The target was a peptidase A2 domain-containing protein from Bacillota, or possibly one domain of it.

Target sequence: MNIHMEDGLPIVSVSLGYKGRILILNNVLLDTGCSNTIFDTDEVEEVGLIIDRKNGRPTRMYGVGGESELCFEQTIRDLEIDNFLLDSFQLQLGITKETYGFNGILGIDFMIKSGLVIDLKEKTAYRK

Starting nanobody, numbered sequentially along the chain: QVQLVESGGGLVQPGGSLRLSCAASGFTFSTYIMGWFRQDPGKEREFVAALSWNGGTAAYADSVKGRFTISRDNAKNTLYLQMNNPKPEDTAVYYCARFRSRTFVNSADEYDYWGQGTQVTVSS

Co-folded model of the target and the binder:
């Protein structure tokens, strides 16, 4: 992944694969300070990543400035992020575009599972 | 007028390597997602890889992950497919294509311009 610095923040694009379809999602924040990965509901709905109102768990995501936003956490099977297959992954879905201006946040959970290396000098992120 | 011209196809042995090129003209190449597809005679076109406009994000079909690498040189208006460790099942005509739609990079219907193709044959 190439990192674009915008207002001092590391922004990437990622490929998302789900149910045999692949999209490239732009304007995703790389955030080592966020424990959970979240995608914007409107941006990922078409690939089939939809809030499960019956089995999803409502939770709060806290942004810069102390504001919180309601989001939903649910287990997604066979999600592919950046060509890395996640057999089972706790994904959050919320209104990150309206709340923070990002189409999503890649958090520590994905970074650990994928073995992501962030090179801030070369402005790249890759897997070993 | 948009043109995509593939080159670099040919005969390759299993375990070897081959690099395909796609020369683009008639549009602002650096603003488009680009893809590679392949087709055997009598079969549907199959997604191989797609690459974001700046080259920073790639998507691959499961069948080529870890073996093929998509890349681009925006200064030369050229898309590449590096084919390492090819297998007989990789034998096909390979097409370069320009992504037009906003959604699925692995759907051939979402690409508006196609090259003429270049034949890759992996000996068995």
């Amino acid at each position: 992944m190439n990192i674009h610095m915008e207002d001092g923040l590391p922004i990437v694009s990622v490929s998302l694969g789900y149910k045999g379809r692949i999209l490239i999602l732009n304007n995703v924040l790389l955030d080592t300070g966020c424990s959970n990965t979240i995608f914007d509901t409107d941006e990922v709905e078409e690939v089939g990543l939809i809030i499960d109102r019956k089995n999803g768990r409502p939770t709060r995501m806290y942004g810069v400035g102390g504001e919180s936003e309601l989001c939903f956490e649910q287990t997604i099977r066979d999600l592919e992020i950046d060509n890395f297959l996640l057999d089972s992954f706790q994904l959050q879905l919320g209104i990150t575009k309206e709340t923070y201006g990002f189409n999503g946040i890649l958090g520590i959970d994905f970074m650990i599972k994928s073995g992501l290396v962030i090179d801030l000098k070369e402005k790249t992120a890759y897997r070993k | 007028q948009v043109q995509l011209v593939e080159s670099g196809g040919g005969l390759v042995q299993p375990g070897g390597s081959l690099r395909l090129s796609c020369a683009a003209s008639g549009f602002t190449f650096s603003t488009y997602i680009m893809g590679w597809f392949r087709q055997d005679p009598g079969k549907e076109r199959e997604f191989v890889a797609a690459l974001s406009w700046n080259g920073g994000t790639a998507a691959y079909a499961d069948s080529v992950k870890g073996r093929f690498t998509i890349s681009r040189d925006n200064a030369k208006n050229t898309l590449y497919l590096q084919m390492n460790n090819p297998k007989p099942e990789d034998t096909a005509v390979y097409y370069c294509a320009r992504f037009r739609s906003r959604t699925f990079v692995n759907s051939a219907d979402e690409y508006d311009y196609w090259g003429q193709g270049t034949q890759v044959t992996v000996s068995s």

All structures and binding effects were computed with a model, not measured.

Step 1 introduced G56S and A58V into the nanobody's CDR2, and predicted affinity decreased. G56 had formed a backbone-to-backbone hydrogen bond with target N2, whereas serine only rested against that residue. V58 kept the backbone bond to target N83 and added one to S15, and binder A59 settled against target I22. These gains evidently did not compensate, and the starting design remained the template.

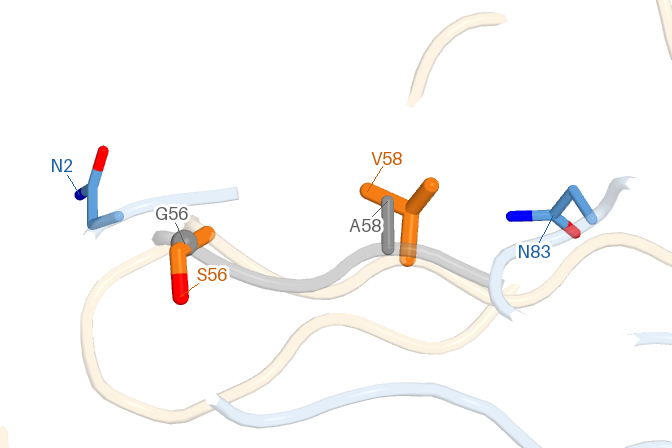
A58V and G56S near target N2 and N83, with old side chains in gray, new ones in orange and target residues in blue. Only one of the repeated predictions is pictured each time, with dashes for its possible hydrogen bonds; the discussion ignores those that don't recur across predictions.

Step 2 combined S52E in CDR2 with N106D in CDR3 and was predicted to be harmless, though no improvement. E52 gained a hydrogen bond to target S13, and the backbone bond to target N2 passed from binder G56 to N54. Like asparagine, D106 lay against target R21 and I22 and bonded to the I22 backbone, but it lost the bond to G20. Gains and losses may have cancelled, and neither substitution was kept.

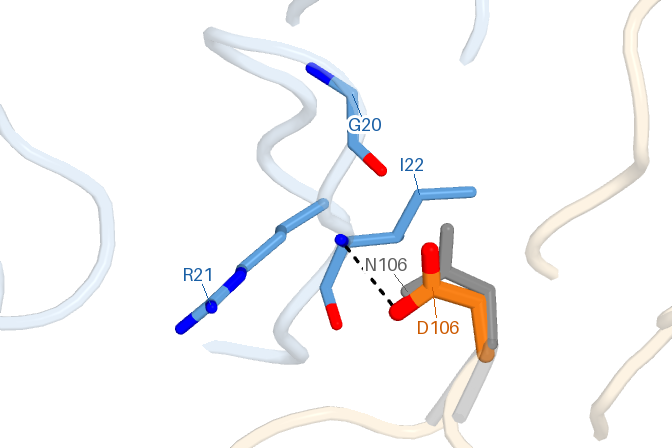
N106D beside target G20, R21 and I22.

In step 3, G56N with F104W greatly underperformed the template in silico. N56 still hydrogen-bonded to target N2, but no longer backbone to backbone, and binder Y60 lost its bond to N83. In CDR3, F104 had contacted target R21 and the helical residues E46 and V47. Tryptophan missed V47, perhaps because its larger ring fitted less well.

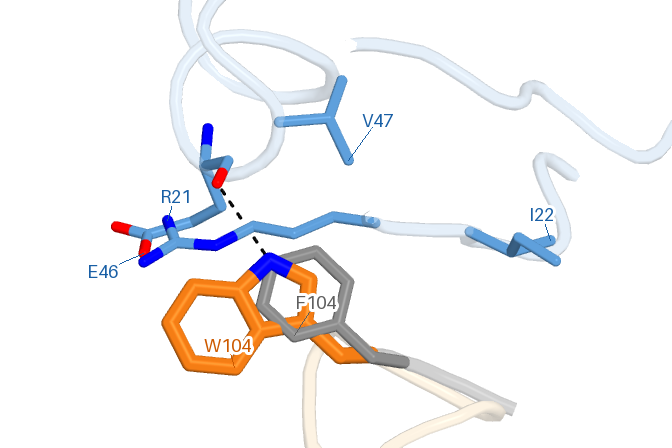
F104W among target R21, I22, E46 and V47.

Step 4 paired A59V with T103I, and predicted affinity fell sharply. The variant could not be placed reliably, so its contacts were unknown. Binder A59 had only grazed target S15, I22 and N83, while T103 had hydrogen-bonded to E46. Isoleucine lacks a hydroxyl to offer that carboxylate, a plausible cost, although crowding by valine could also have contributed.

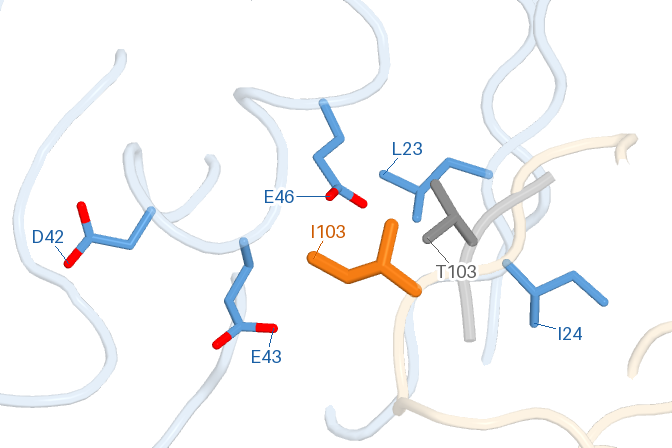
T103I near target L23, I24, D42, E43 and E46.

The substitutions of step 5, A59Q and N106R, were predicted to be very harmful. Again no dependable binding mode emerged. The short amide of binder N106 had reached the backbone of target G20 and I22. Arginine would be unlikely to reproduce that geometry and would bring positive charge near target R21, though the effect of Q59 could not be separated.

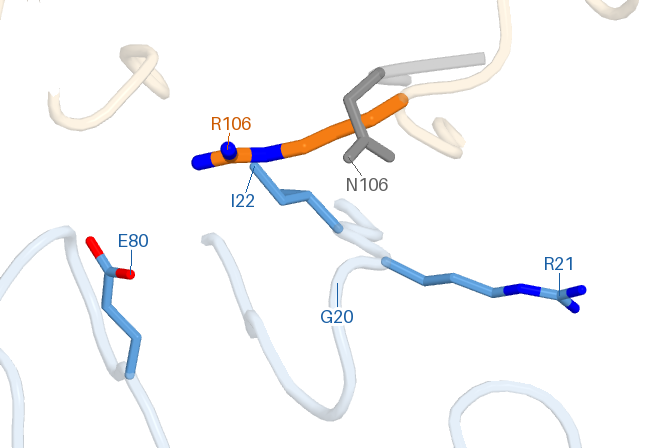
N106R, overlaid on the template's pose, with target G20, R21, I22 and E80.

Step 6 brought A58E and V105Y, a pair far inferior by the score. The complex was too uncertain to read. In the template, binder V105 paired its backbone with the target strand at I22 while its side chain lay against I22 and I24. Tyrosine may have been too bulky for this close approach, or glutamate may have disturbed the backbone bond from binder position 58 to target N83.

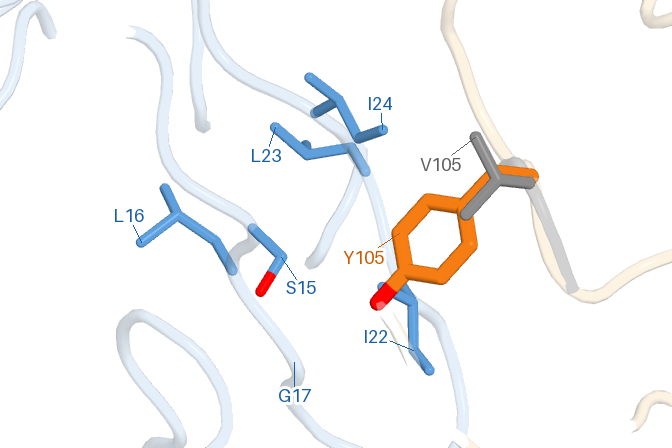
V105Y, overlaid on the template's pose, with target S15, L16, G17, I22, L23 and I24.

With V105I and N106F in step 7, predicted affinity was much lower. The model found no convincing arrangement once both of these CDR3 contacts with target I22 were altered. Isoleucine adds just one carbon to valine, whereas phenylalanine removes all side-chain hydrogen bonding, making N106F the likelier, but unproven, cause.

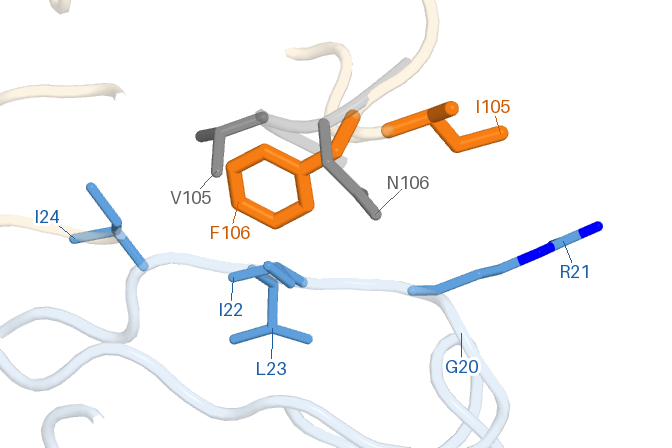
N106F and V105I, overlaid on the template's pose, along target G20, R21, I22, L23 and I24.

Step 8 made G55I and G56K, and the variant underperformed heavily in silico. Its position on the target was unresolved. Binder G55 had scarcely reached target N2, while G56 had bonded to its backbone. Glycine permits backbone angles that other residues resist, so replacing both may have distorted the CDR2 turn.

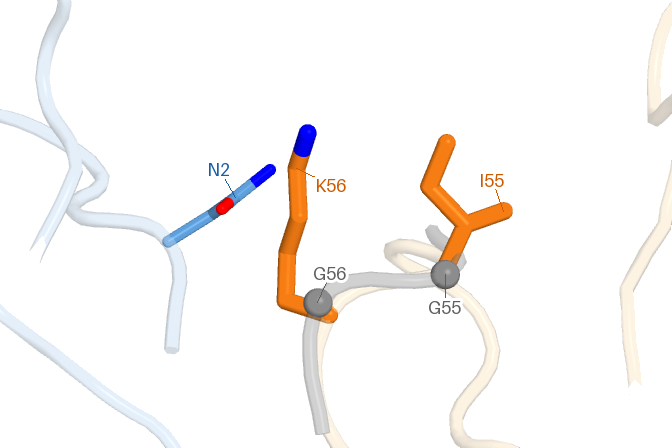
G56K and G55I next to target N2.

In step 9, G55D with A58L lowered predicted affinity. D55 moved against target N2 and formed a backbone bond to it, while binder G56 lost its own. L58, like valine earlier, bonded through its backbone to both target S15 and N83. Since new bonds accompanied the decline, the contacts offered no clear explanation.

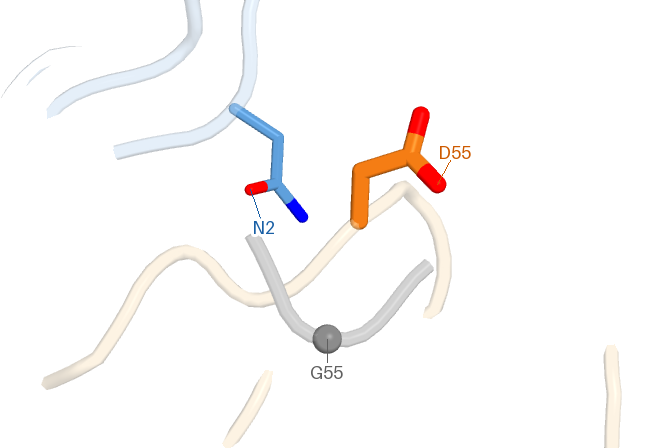
G55D next to target N2.

Step 10 tested N54K and G56A, and the result was markedly inferior by the score. Binder N54 had brushed target N2, but lysine found no lasting partner. A56 touched N2 without the backbone bond, and binder A59 again leaned on target I22. Even a methyl group at position 56 may have been unwelcome, although lysine could have shared the blame.

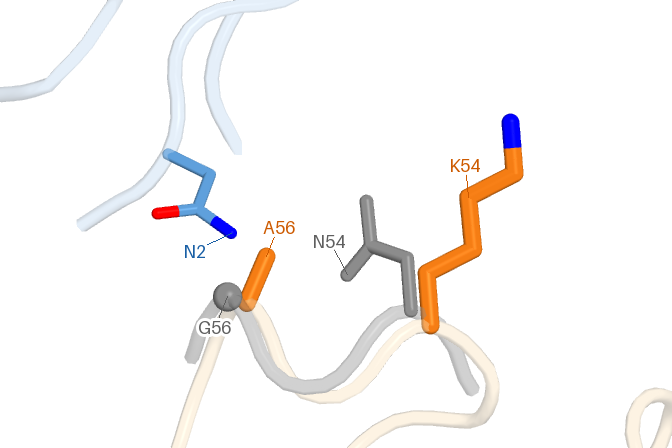
G56A and N54K near target N2.

Step 11 joined S52N to F99L in CDR3, and predicted affinity increased. Binder S52 had hardly reached target I24, whereas the larger asparagine packed against it. Position 99 made no stable target contact before or after. Meanwhile, binder T57 lost its packing on target S15, T103 its packing on E46, and G56 its bond to N2, showing that this bond was dispensable. Closer contact with I24 or an indirect effect on CDR3 might have outweighed those losses. This variant became the template.

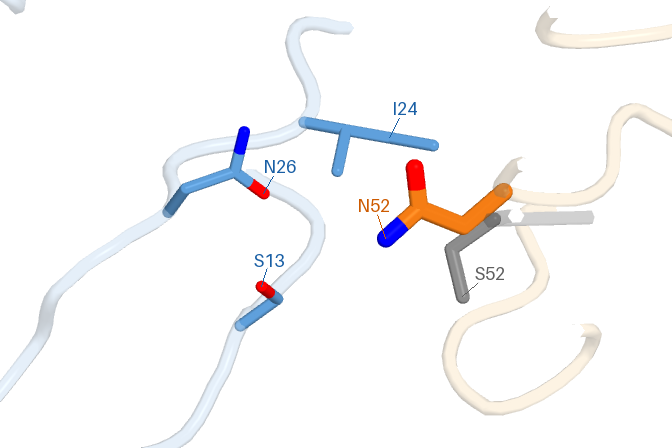
S52N with target S13, I24 and N26.

Step 12 added A58V and N106M, which were predicted to be strongly harmful. No trustworthy complex was obtained. Methionine could not replace the hydrogen bonds from binder N106 to the backbone of target G20 and I22. V58 had been compatible with a defined complex in step 1, which cast more suspicion on methionine.

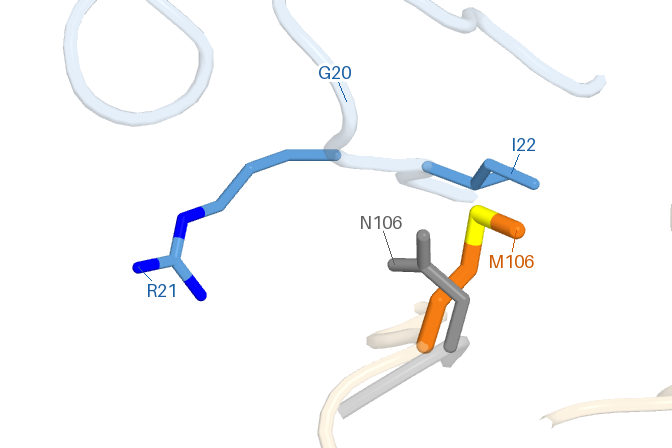
N106M, overlaid on the template's pose, with target G20, R21 and I22.

In step 13, N54D with S107D outperformed the template in silico. Binder N54 had by then no persistent contact, but aspartate lay against target N2 and hydrogen-bonded to H4, as suits a carboxylate beside a histidine. Binder G56 also gained a backbone-to-backbone bond with target M1. Position 107 in CDR3 had no regular partner in either form, so D54 seemed the more direct contributor. Both substitutions were carried forward.

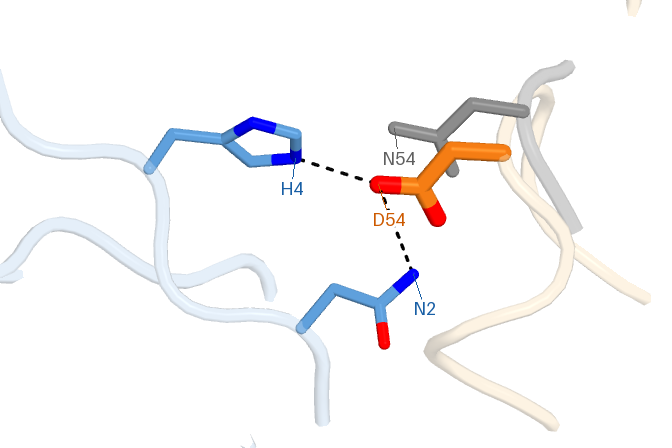
N54D beside target N2 and H4.

Step 14 introduced D54L and G56L, and predicted affinity dropped steeply. The binding mode became uncertain. Leucine at binder position 54 could not hydrogen-bond to target H4, and at 56 it may have strained the turn that met M1. The template was retained.

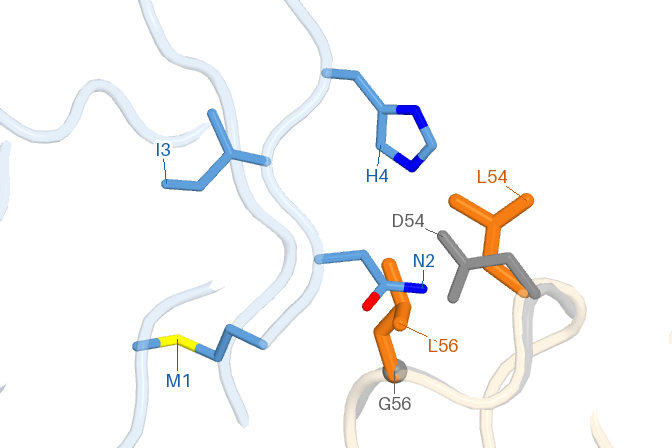
G56L and D54L, overlaid on the template's pose, with target M1, N2, I3 and H4.

Step 15 combined W53G and F104L, and proved superior by the score. Glycine gave up the contact of binder W53 with target H4, while L104 preserved those of phenylalanine with R21, E46 and V47. Elsewhere, binder D54 gained a backbone bond to target N2, R102 came against N26, and T103 formed a hydrogen bond to E46. Removing bulk may have let both loops settle closer. The pair entered the template.

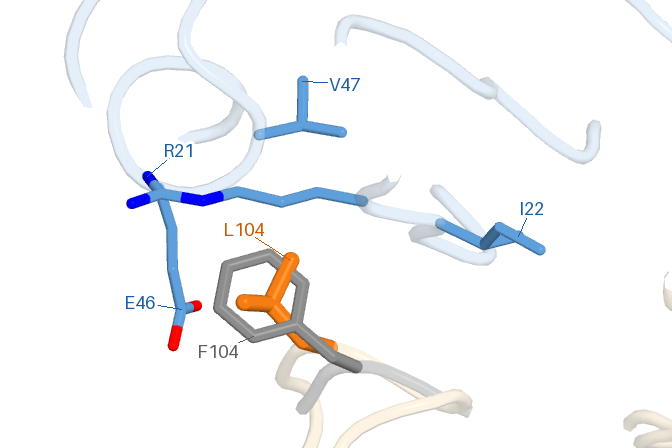
F104L among target R21, I22, E46 and V47.

Step 16 made T57M and N106V, and predicted affinity was far lower. The variant had no reliable placement. Binder T57 had hydrogen-bonded to the backbone of target S13 and nestled against S13 and V14, while N106 had bonded to the backbone of G20 and I22. Both substitutions removed polar groups suited to those tasks, and neither was adopted.

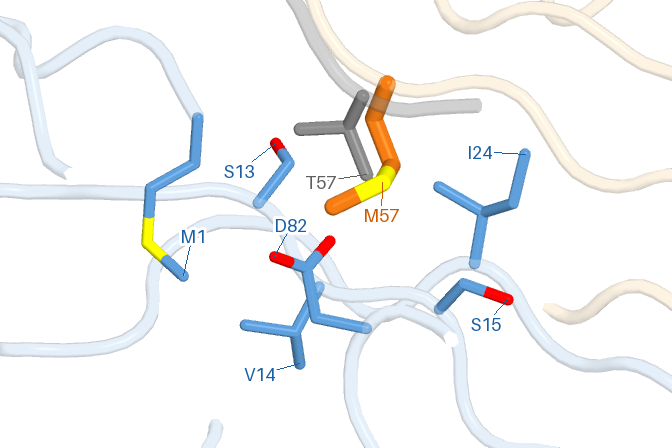
T57M, overlaid on the template's pose, with target M1, S13, V14, S15, I24 and D82.

The best design was therefore that of step 15, carrying S52N, W53G, N54D, F99L, F104L and S107D. Its interface was modelled with confidence, and its predicted affinity was far higher than at the start.

Final sequence: QVQLVESGGGLVQPGGSLRLSCAASGFTFSTYIMGWFRQDPGKEREFVAALNGDGGTAAYADSVKGRFTISRDNAKNTLYLQMNNPKPEDTAVYYCARLRSRTLVNDADEYDYWGQGTQVTVSS

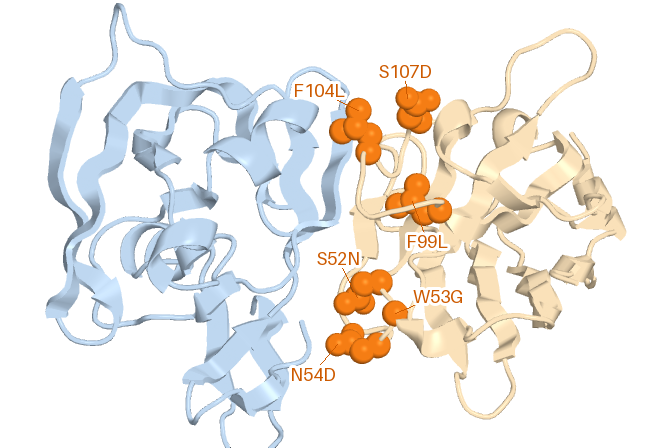
The whole final complex, with the target in pale blue, the binder in pale orange and side chains differing from the start as orange spheres.

Because substitutions came in pairs, individual preferences remained inferences. In CDR3, the predictions favored compact V105 paired with the target strand at I22, a short polar residue at 106 facing the target backbone, leucine at 104 against R21, E46 and V47, and the T103 hydroxyl near E46. In CDR2, they favored N52 against target I24, aspartate at 54 beside N2 and H4, T57 bonding to S13, and small residues elsewhere: glycine at 53, 55 and 56, and alanine at 58 and 59. Binder I33 against target I24, F47 against I22 and the K65 salt bridge to E80 completed the interface but were never varied.

The predictions disfavored variants with any side chain at binder position 56, larger residues at 55, 58, 59, 104 or 105, arginine at 106, or hydrophobic replacements for the hydrogen-bonding residues at 54, 57, 103 and 106. Overall, they favored a close backbone fit supported by short polar side chains over added bulk.